Antibody variants against a DjlA N-terminal domain-containing protein

The surface this antibody Fv covers is built from helices and their adjoining loops, with leucines, phenylalanines, a proline and a tyrosine lying among charged side chains. It belongs to a co-chaperone DjlA N-terminal domain-containing protein from Lachnospiraceae.

Target sequence: MFEQDYIMRVIKEMVRMLLKLLFHIDTESPTAEVLKGAEQKETLESLLDMVDDGNINEAENRVWELVSEKSPDALEVALLFYSCLNDKTDDFLAEHDFQREEIKEGLDRLVSEYGLGSLASVFLEDI

Starting design: VH: QITLKESGPTLVKPTQTLTLTCTFSGFSMAKDDTGYSWIRQPPGKALEWLALILWDDSKLNNPSLKSRLTVTKDTSKNQVVLTMTNMDPVDTATYYCARSEYRVFLRYWGQGTLVTVSS VL: DIQMTQSPSSLSTSVGDRVTITCRASQGIAFLLAWYQQKPGKAPKLLIYEISKLQSGVASRFSGSGSGTDFTFTISSLQPEDVATYFCQQSGSANPTFGQGTKLEIK

Predicted structure:
Amino acid sequence: MFEQDYIMRVIKEMVRMLLKLLFHIDTESPTAEVLKGAEQKETLESLLDMVDDGNINEAENRVWELVSEKSPDALEVALLFYSCLNDKTDDFLAEHDFQREEIKEGLDRLVSEYGLGSLASVFLEDI
Amino acid sequence: QITLKESGPTLVKPTQTLTLTCTFSGFSMAKDDTGYSWIRQPPGKALEWLALILWDDSKLNNPSLKSRLTVTKDTSKNQVVLTMTNMDPVDTATYYCARSEYRVFLRYWGQGTLVTVSS
Amino acid sequence: DIQMTQSPSSLSTSVGDRVTITCRASQGIAFLLAWYQQKPGKAPKLLIYEISKLQSGVASRFSGSGSGTDFTFTISSLQPEDVATYFCQQSGSANPTFGQGTKLEIK
């Protein structure tokens, strides 16, 4: 329980700070539109529909196809995808063959692939 | 039309504290969701990023200078302020403020102000 | 910190020539690379962001390419007004660093 609460908070802060710094998105804003591009919004909504249907691993596989080009748009979608996954309960994740630790692992790999490790670690020092 | 202007002293003695103000016009900082940076350039040398402050007061400072730097903003005055303590002759440079338009890339720059540190 | 190394440090060439400037990062930076132009006594001007995207109002003779750690800035046909110093910048770390600059002159 306490380890899962810590992992959830680390994931949340890592994603929040990267989105804020790189894309000027604040996932804590009650009124801000999260994505500004119609294409990225449709892509994210499709991924989240797959998650809500219980196809979490399949949705994550699609995310990794998108990020293979290492574009900024794919990164934005990927960060928001993991943010939304982190909002799911442990029971929901486990029911669909996923674990919260896999969100952290996915984020760590994403940050490494994009060369952002030093940036991400600086913000986590303040947690 | 968005413009930025640095203001403050042009001559500072060693050990003194430098305070520079960047004043923005052509937009309201209160409605802005971007970031503001300070950059300096010693004569004939490369640009050196100093600090960033975001719309929500989140801050990053150049780690080699972070104990000397304070960045603040005053949205009611449309201003960002840099304070740099314990000035030394090696800090002689042109100081710029800048604003990002898209992500972290610096679209808008002030004209710069030369600050000389000498006895 | 990510070190950005530009090459060459200076370049003298003729109007109409193709100009190529390189920038090497000490570690991978993905898409967070920009190019700036600076004329004497003036502030830098953003030319290219996200490696290859041309900033609004910038002439089409300027371009950028590259990936990973190796990036290239190109002027397809040098014009007299392009005499300036050119800088790359990475923005993927907590200390966004600039290259040392390439001074471009006309013979």

Binder residues carry H: or L: for the heavy or light chain, and target residues have no prefix. Numbering is sequential along each chain and follows no antibody scheme. Every structure and every shift in binding described here comes from computation, with no experimental confirmation.

At the start, CDR-H2 gathers around K20, CDR-H1 meets H24, CDR-H3 lies along L21 to H24, and CDR-L1 covers a patch including P72 and Y114. Each candidate is made from, and compared with, the best design so far, called the parent.

(1) L:A30F with L:F31M is predicted to destabilize the complex greatly. In the parent, L:A30 rests against Y114, and the L:F31 ring touches S71, P72, L75 and Y114. The candidate cannot be placed reliably on the target. Crowding at L:30 and loss of a flat ring at L:31 are both plausible causes.

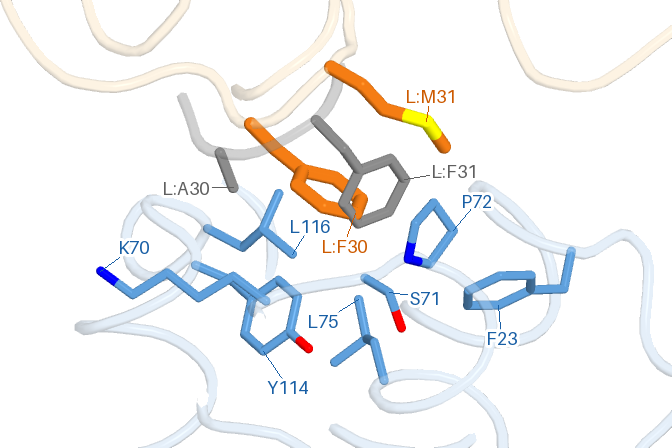
L:A30F and L:F31M near P72, L75 and Y114, with old side chains in gray, new ones in orange and target residues in blue. Each close-up shows one of several predicted models, with close polar atoms joined by dashes; the text counts only contacts that most of the models share.

(2) For H:L54D, the prediction is a large destabilization. The parent's CDR-H2 leucine lies against K20, and the candidate's binding mode is uncertain. An acid might seem a natural partner for lysine, but much of that side chain is hydrocarbon, which leucine probably suits better.

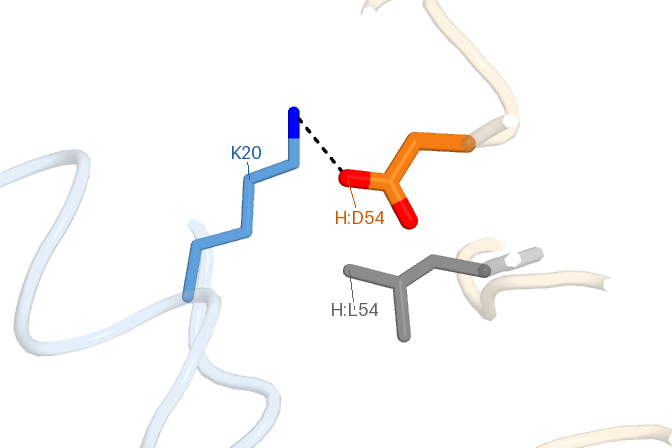
H:L54D beside target K20.

(3) H:W55Q is predicted to destabilize the complex. The tryptophan spans K20 and H24, whereas no dependable contacts can be assigned to the glutamine. A smaller, polar side chain presumably cannot replace the broad face of the indole.

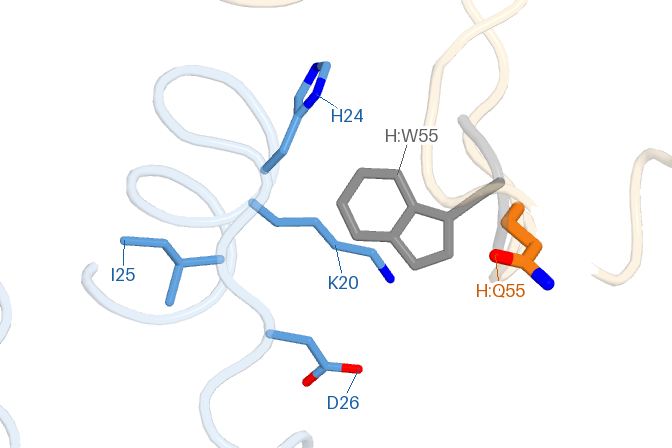
H:W55Q with K20, H24, I25 and D26.

(4) Combining H:D56G with L:F31L is expected to destabilize the complex severely. Glycine removes the carboxylate that forms a salt bridge with K20, and leucine replaces the ring against P72 and Y114. The new arrangement is unresolved, and either change could be responsible.

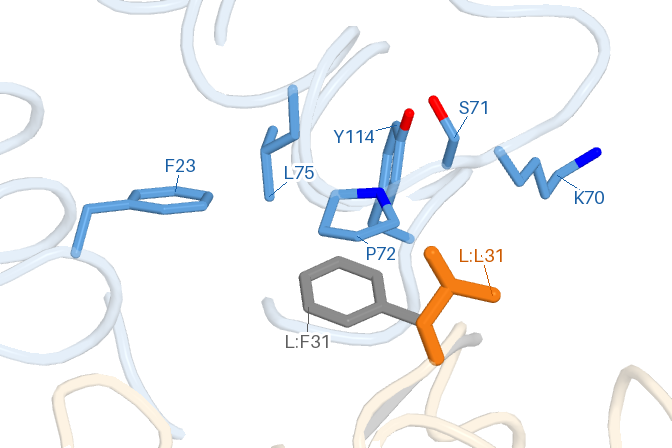
L:F31L overlaid on the parent's pose, near P72, L75 and Y114.

(5) With L:A30D, the complex is predicted to be destabilized. Alanine offers Y114 a small nonpolar contact, and a charge may be costly to bury there, although the model gives no trustworthy position for the aspartate.

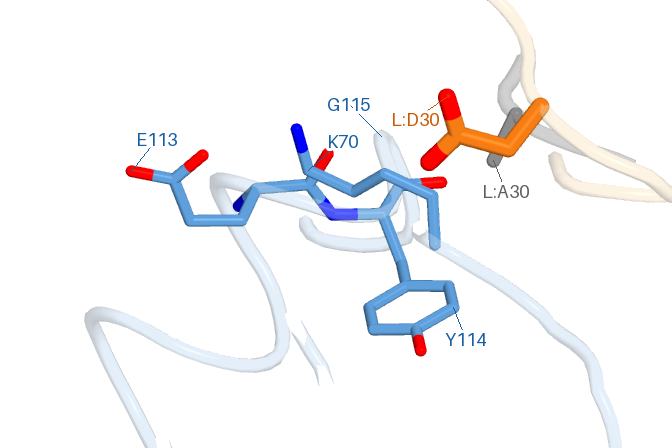
L:A30D among K70, E113, Y114 and G115.

(6) H:L54Q is predicted to destabilize the complex strongly. The leucine's contact with K20 gives way to an ill-defined interface. Since a neutral amide fares poorly, as the acid does, the likely problem is the loss of leucine's nonpolar shape more than charge alone.

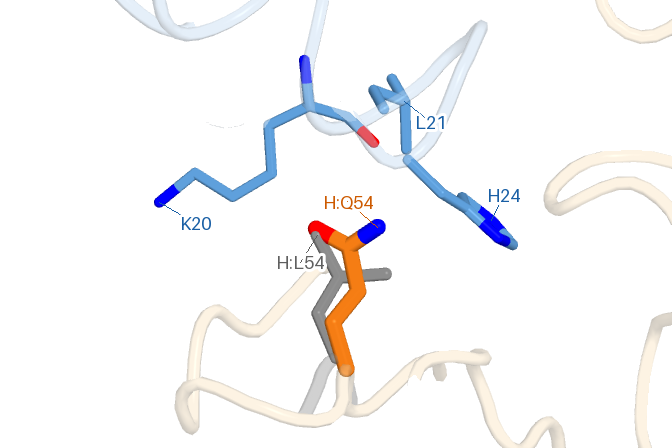
H:L54Q superimposed on the parent's pose, with K20, L21 and H24.

(7) Together, H:L60M and L:E50L are predicted to destabilize the complex. In the parent, H:L60 meets L21 and L:E50, in CDR-L2, meets P72. Both replacements look compatible with such nonpolar partners, but the candidate's geometry is too uncertain to explain the result.

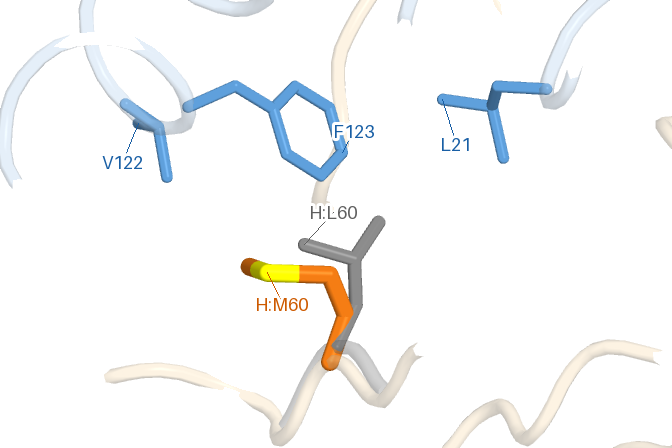
H:L60M laid onto the parent's pose beside L21, V122 and F123.

(8) H:S100D leaves predicted stability about the same. At this CDR-H3 position, serine and aspartate alike only graze H24, so the added charge apparently has little to act on. The parent is kept.

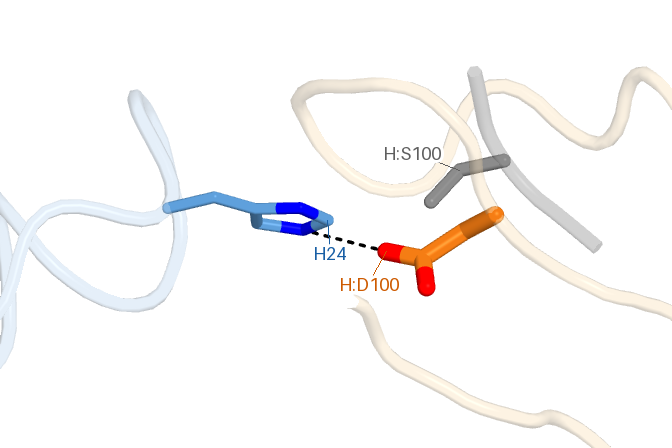
H:S100D next to target H24.

(9) A large destabilization is predicted when H:L54D accompanies L:F31M. The changes alter side chains that contact K20 and the patch around P72 and Y114, and no reliable binding mode emerges. H:L54D is already very damaging alone, so this candidate says little about the methionine.

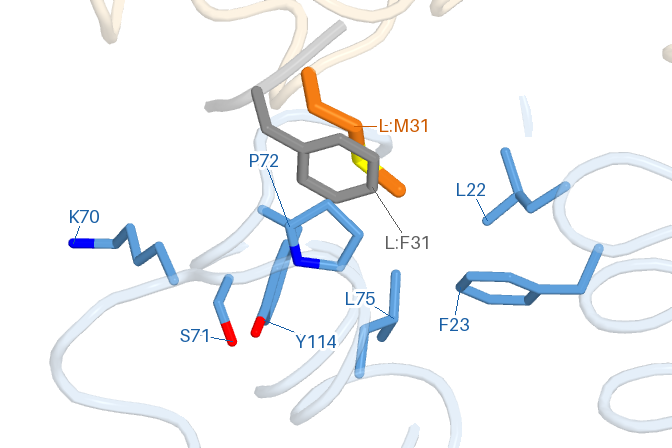
L:F31M with S71, P72, L75 and Y114.

(10) H:S58T is predicted to stabilize the complex. Threonine keeps the serine's hydrogen bond to K20 and adds contacts with M17 and F123, while H:V104 shifts from L21 to L22. The extra methyl group probably supplies nonpolar contact without sacrificing the hydroxyl. This candidate becomes the parent.

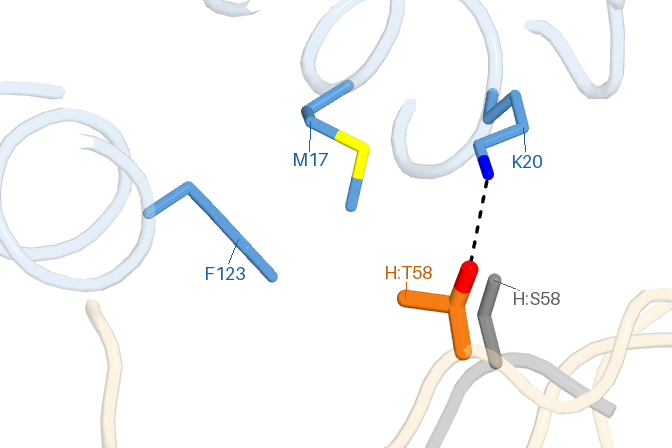
H:S58T among M17, K20 and F123.

(11) Pairing H:G35S with H:L60R is expected to destabilize the complex. H:35 stays at the fringe of H24, and the arginine touches V122, as leucine does in the current parent. The losses lie elsewhere: H:T34 leaves H24, H:V104 leaves L22, and L:A94 loses a backbone hydrogen bond to S118. This suggests a wider shift, which cannot be assigned to either change.

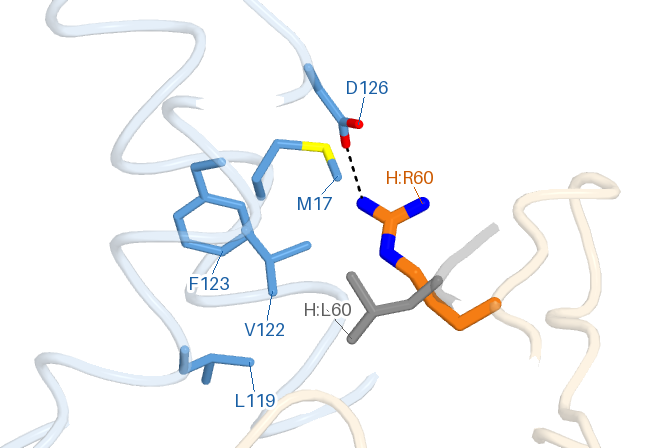
H:L60R near M17, L119, V122 and F123.

(12) H:G35L is predicted neither to stabilize nor to destabilize the complex appreciably. A marginal contact with H24 becomes a marginal one with L21, and H:V104 loses L22. The added bulk in CDR-H1 seems tolerated here, but it is not carried forward.

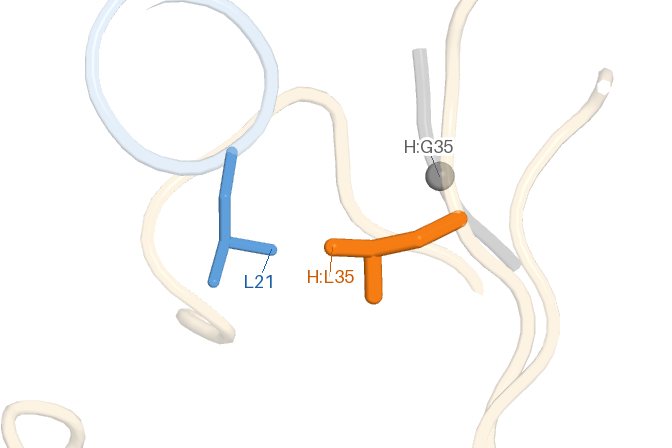
H:G35L beside target L21.

(13) For H:D33P, stabilization is predicted. The parent's aspartate hardly reaches H24, whereas proline sits against it. Elsewhere, L:F31 gains F23, H:T34 loses H24, and H:D56 is no longer close to the like charge of D26. Closer packing, a stiffer loop and reduced repulsion may all contribute. The change joins H:S58T in the parent.

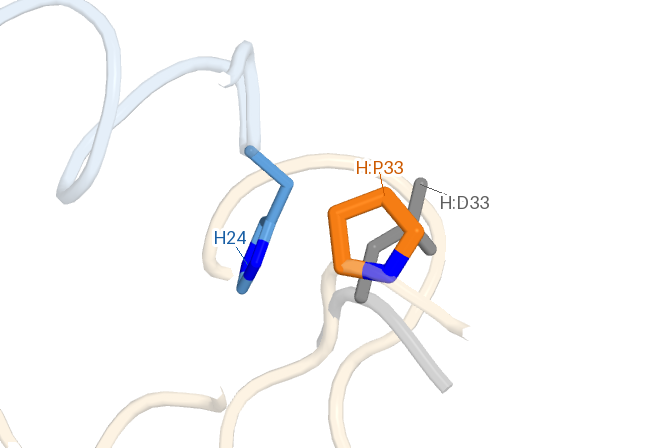
H:D33P with target H24.

(14) H:T34G with L:F31Y is predicted to stabilize the complex. H:34 only brushes H24 before and after, while H:S100 now settles against that histidine. Tyrosine keeps the ring's contacts with P72, L75 and Y114 and exchanges F23 for S71. Glycine may let CDR-H1 adjust, or tyrosine may suit the patch's polar edge, but their effects are not separated. Both are carried forward.

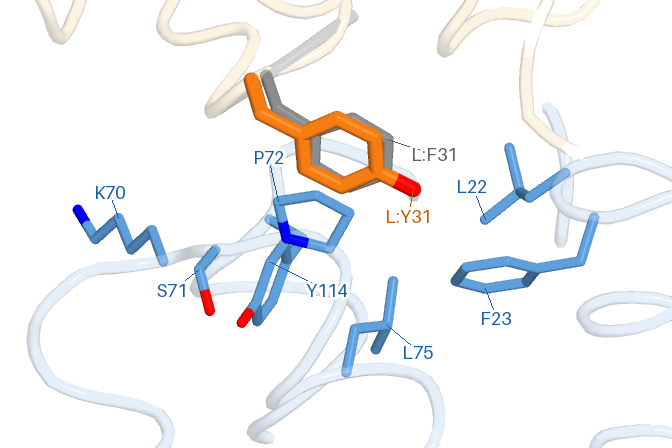
L:F31Y amid F23, S71, P72, L75 and Y114.

(15) H:G35L, made in this new parent, is predicted to destabilize the complex. The leucine again scarcely reaches L21. H:P33 gains contact with H24, H:Y102 gains L22, and H:R103 forms a backbone hydrogen bond with L21, but H:W55 loses I25 and D26, and H:S100 loses H24. With proline and glycine now preceding it, a formerly neutral change may disturb the loop's neighbours. The parent is kept.

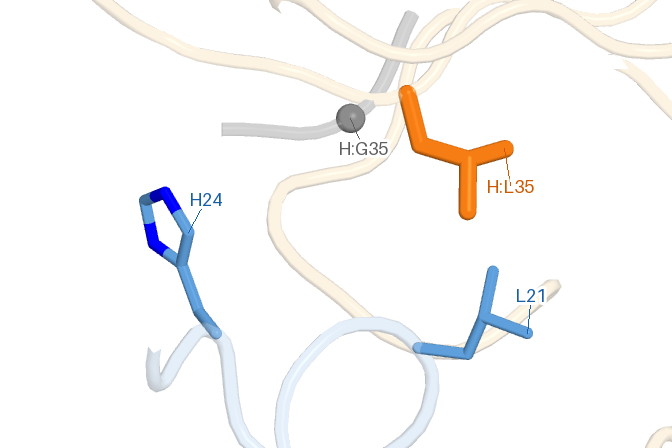
H:G35L with target L21 and H24.

The best design is candidate 14, which carries H:D33P, H:T34G, H:S58T and L:F31Y. It is predicted to form a far more stable complex than the start, and its interface is modelled with confidence.

Final design: VH: QITLKESGPTLVKPTQTLTLTCTFSGFSMAKDPGGYSWIRQPPGKALEWLALILWDDTKLNNPSLKSRLTVTKDTSKNQVVLTMTNMDPVDTATYYCARSEYRVFLRYWGQGTLVTVSS VL: DIQMTQSPSSLSTSVGDRVTITCRASQGIAYLLAWYQQKPGKAPKLLIYEISKLQSGVASRFSGSGSGTDFTFTISSLQPEDVATYFCQQSGSANPTFGQGTKLEIK

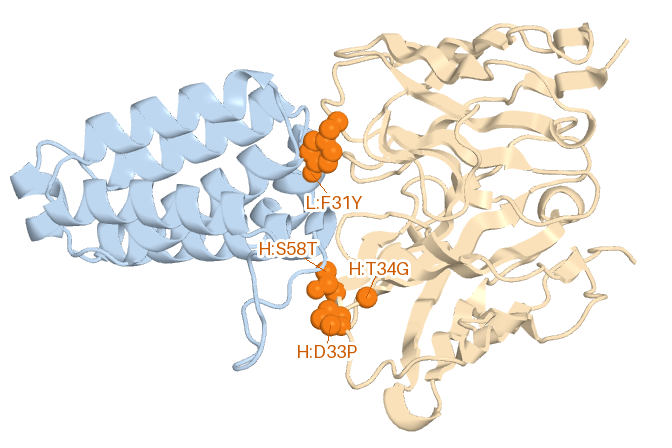
The whole final complex, with the target in pale blue, the binder in pale orange and side chains that differ from the start as orange spheres.

The predictions favor a binder that engages both the hydrocarbon stem and the charged tip of K20. In CDR-H2 this means a nonpolar leucine at H:54, a broad tryptophan at H:55 that also reaches H24 to D26, and a threonine at H:58 that combines a hydrogen bond with packing against F123. Aspartate at H:56 adds salt bridges to R16 and K20, although its contribution is never isolated.

Around P72 and Y114, the favored combination is a small nonpolar residue at L:30 and an aromatic ring at L:31. CDR-H3 supports this region through two residues never varied: H:Y102 hydrogen bonds to E76, and H:R103 pairs with D73. Near H24, the predictions prefer proline to aspartate at H:33 and accommodate glycine at H:34.

The changes to avoid are polar replacements at H:54 or H:55, an acid at L:30, and leucine at H:35 in the final background. Removing the ring at L:31 or altering H:L60 or L:E50 also calls for caution, though that evidence comes only from paired changes.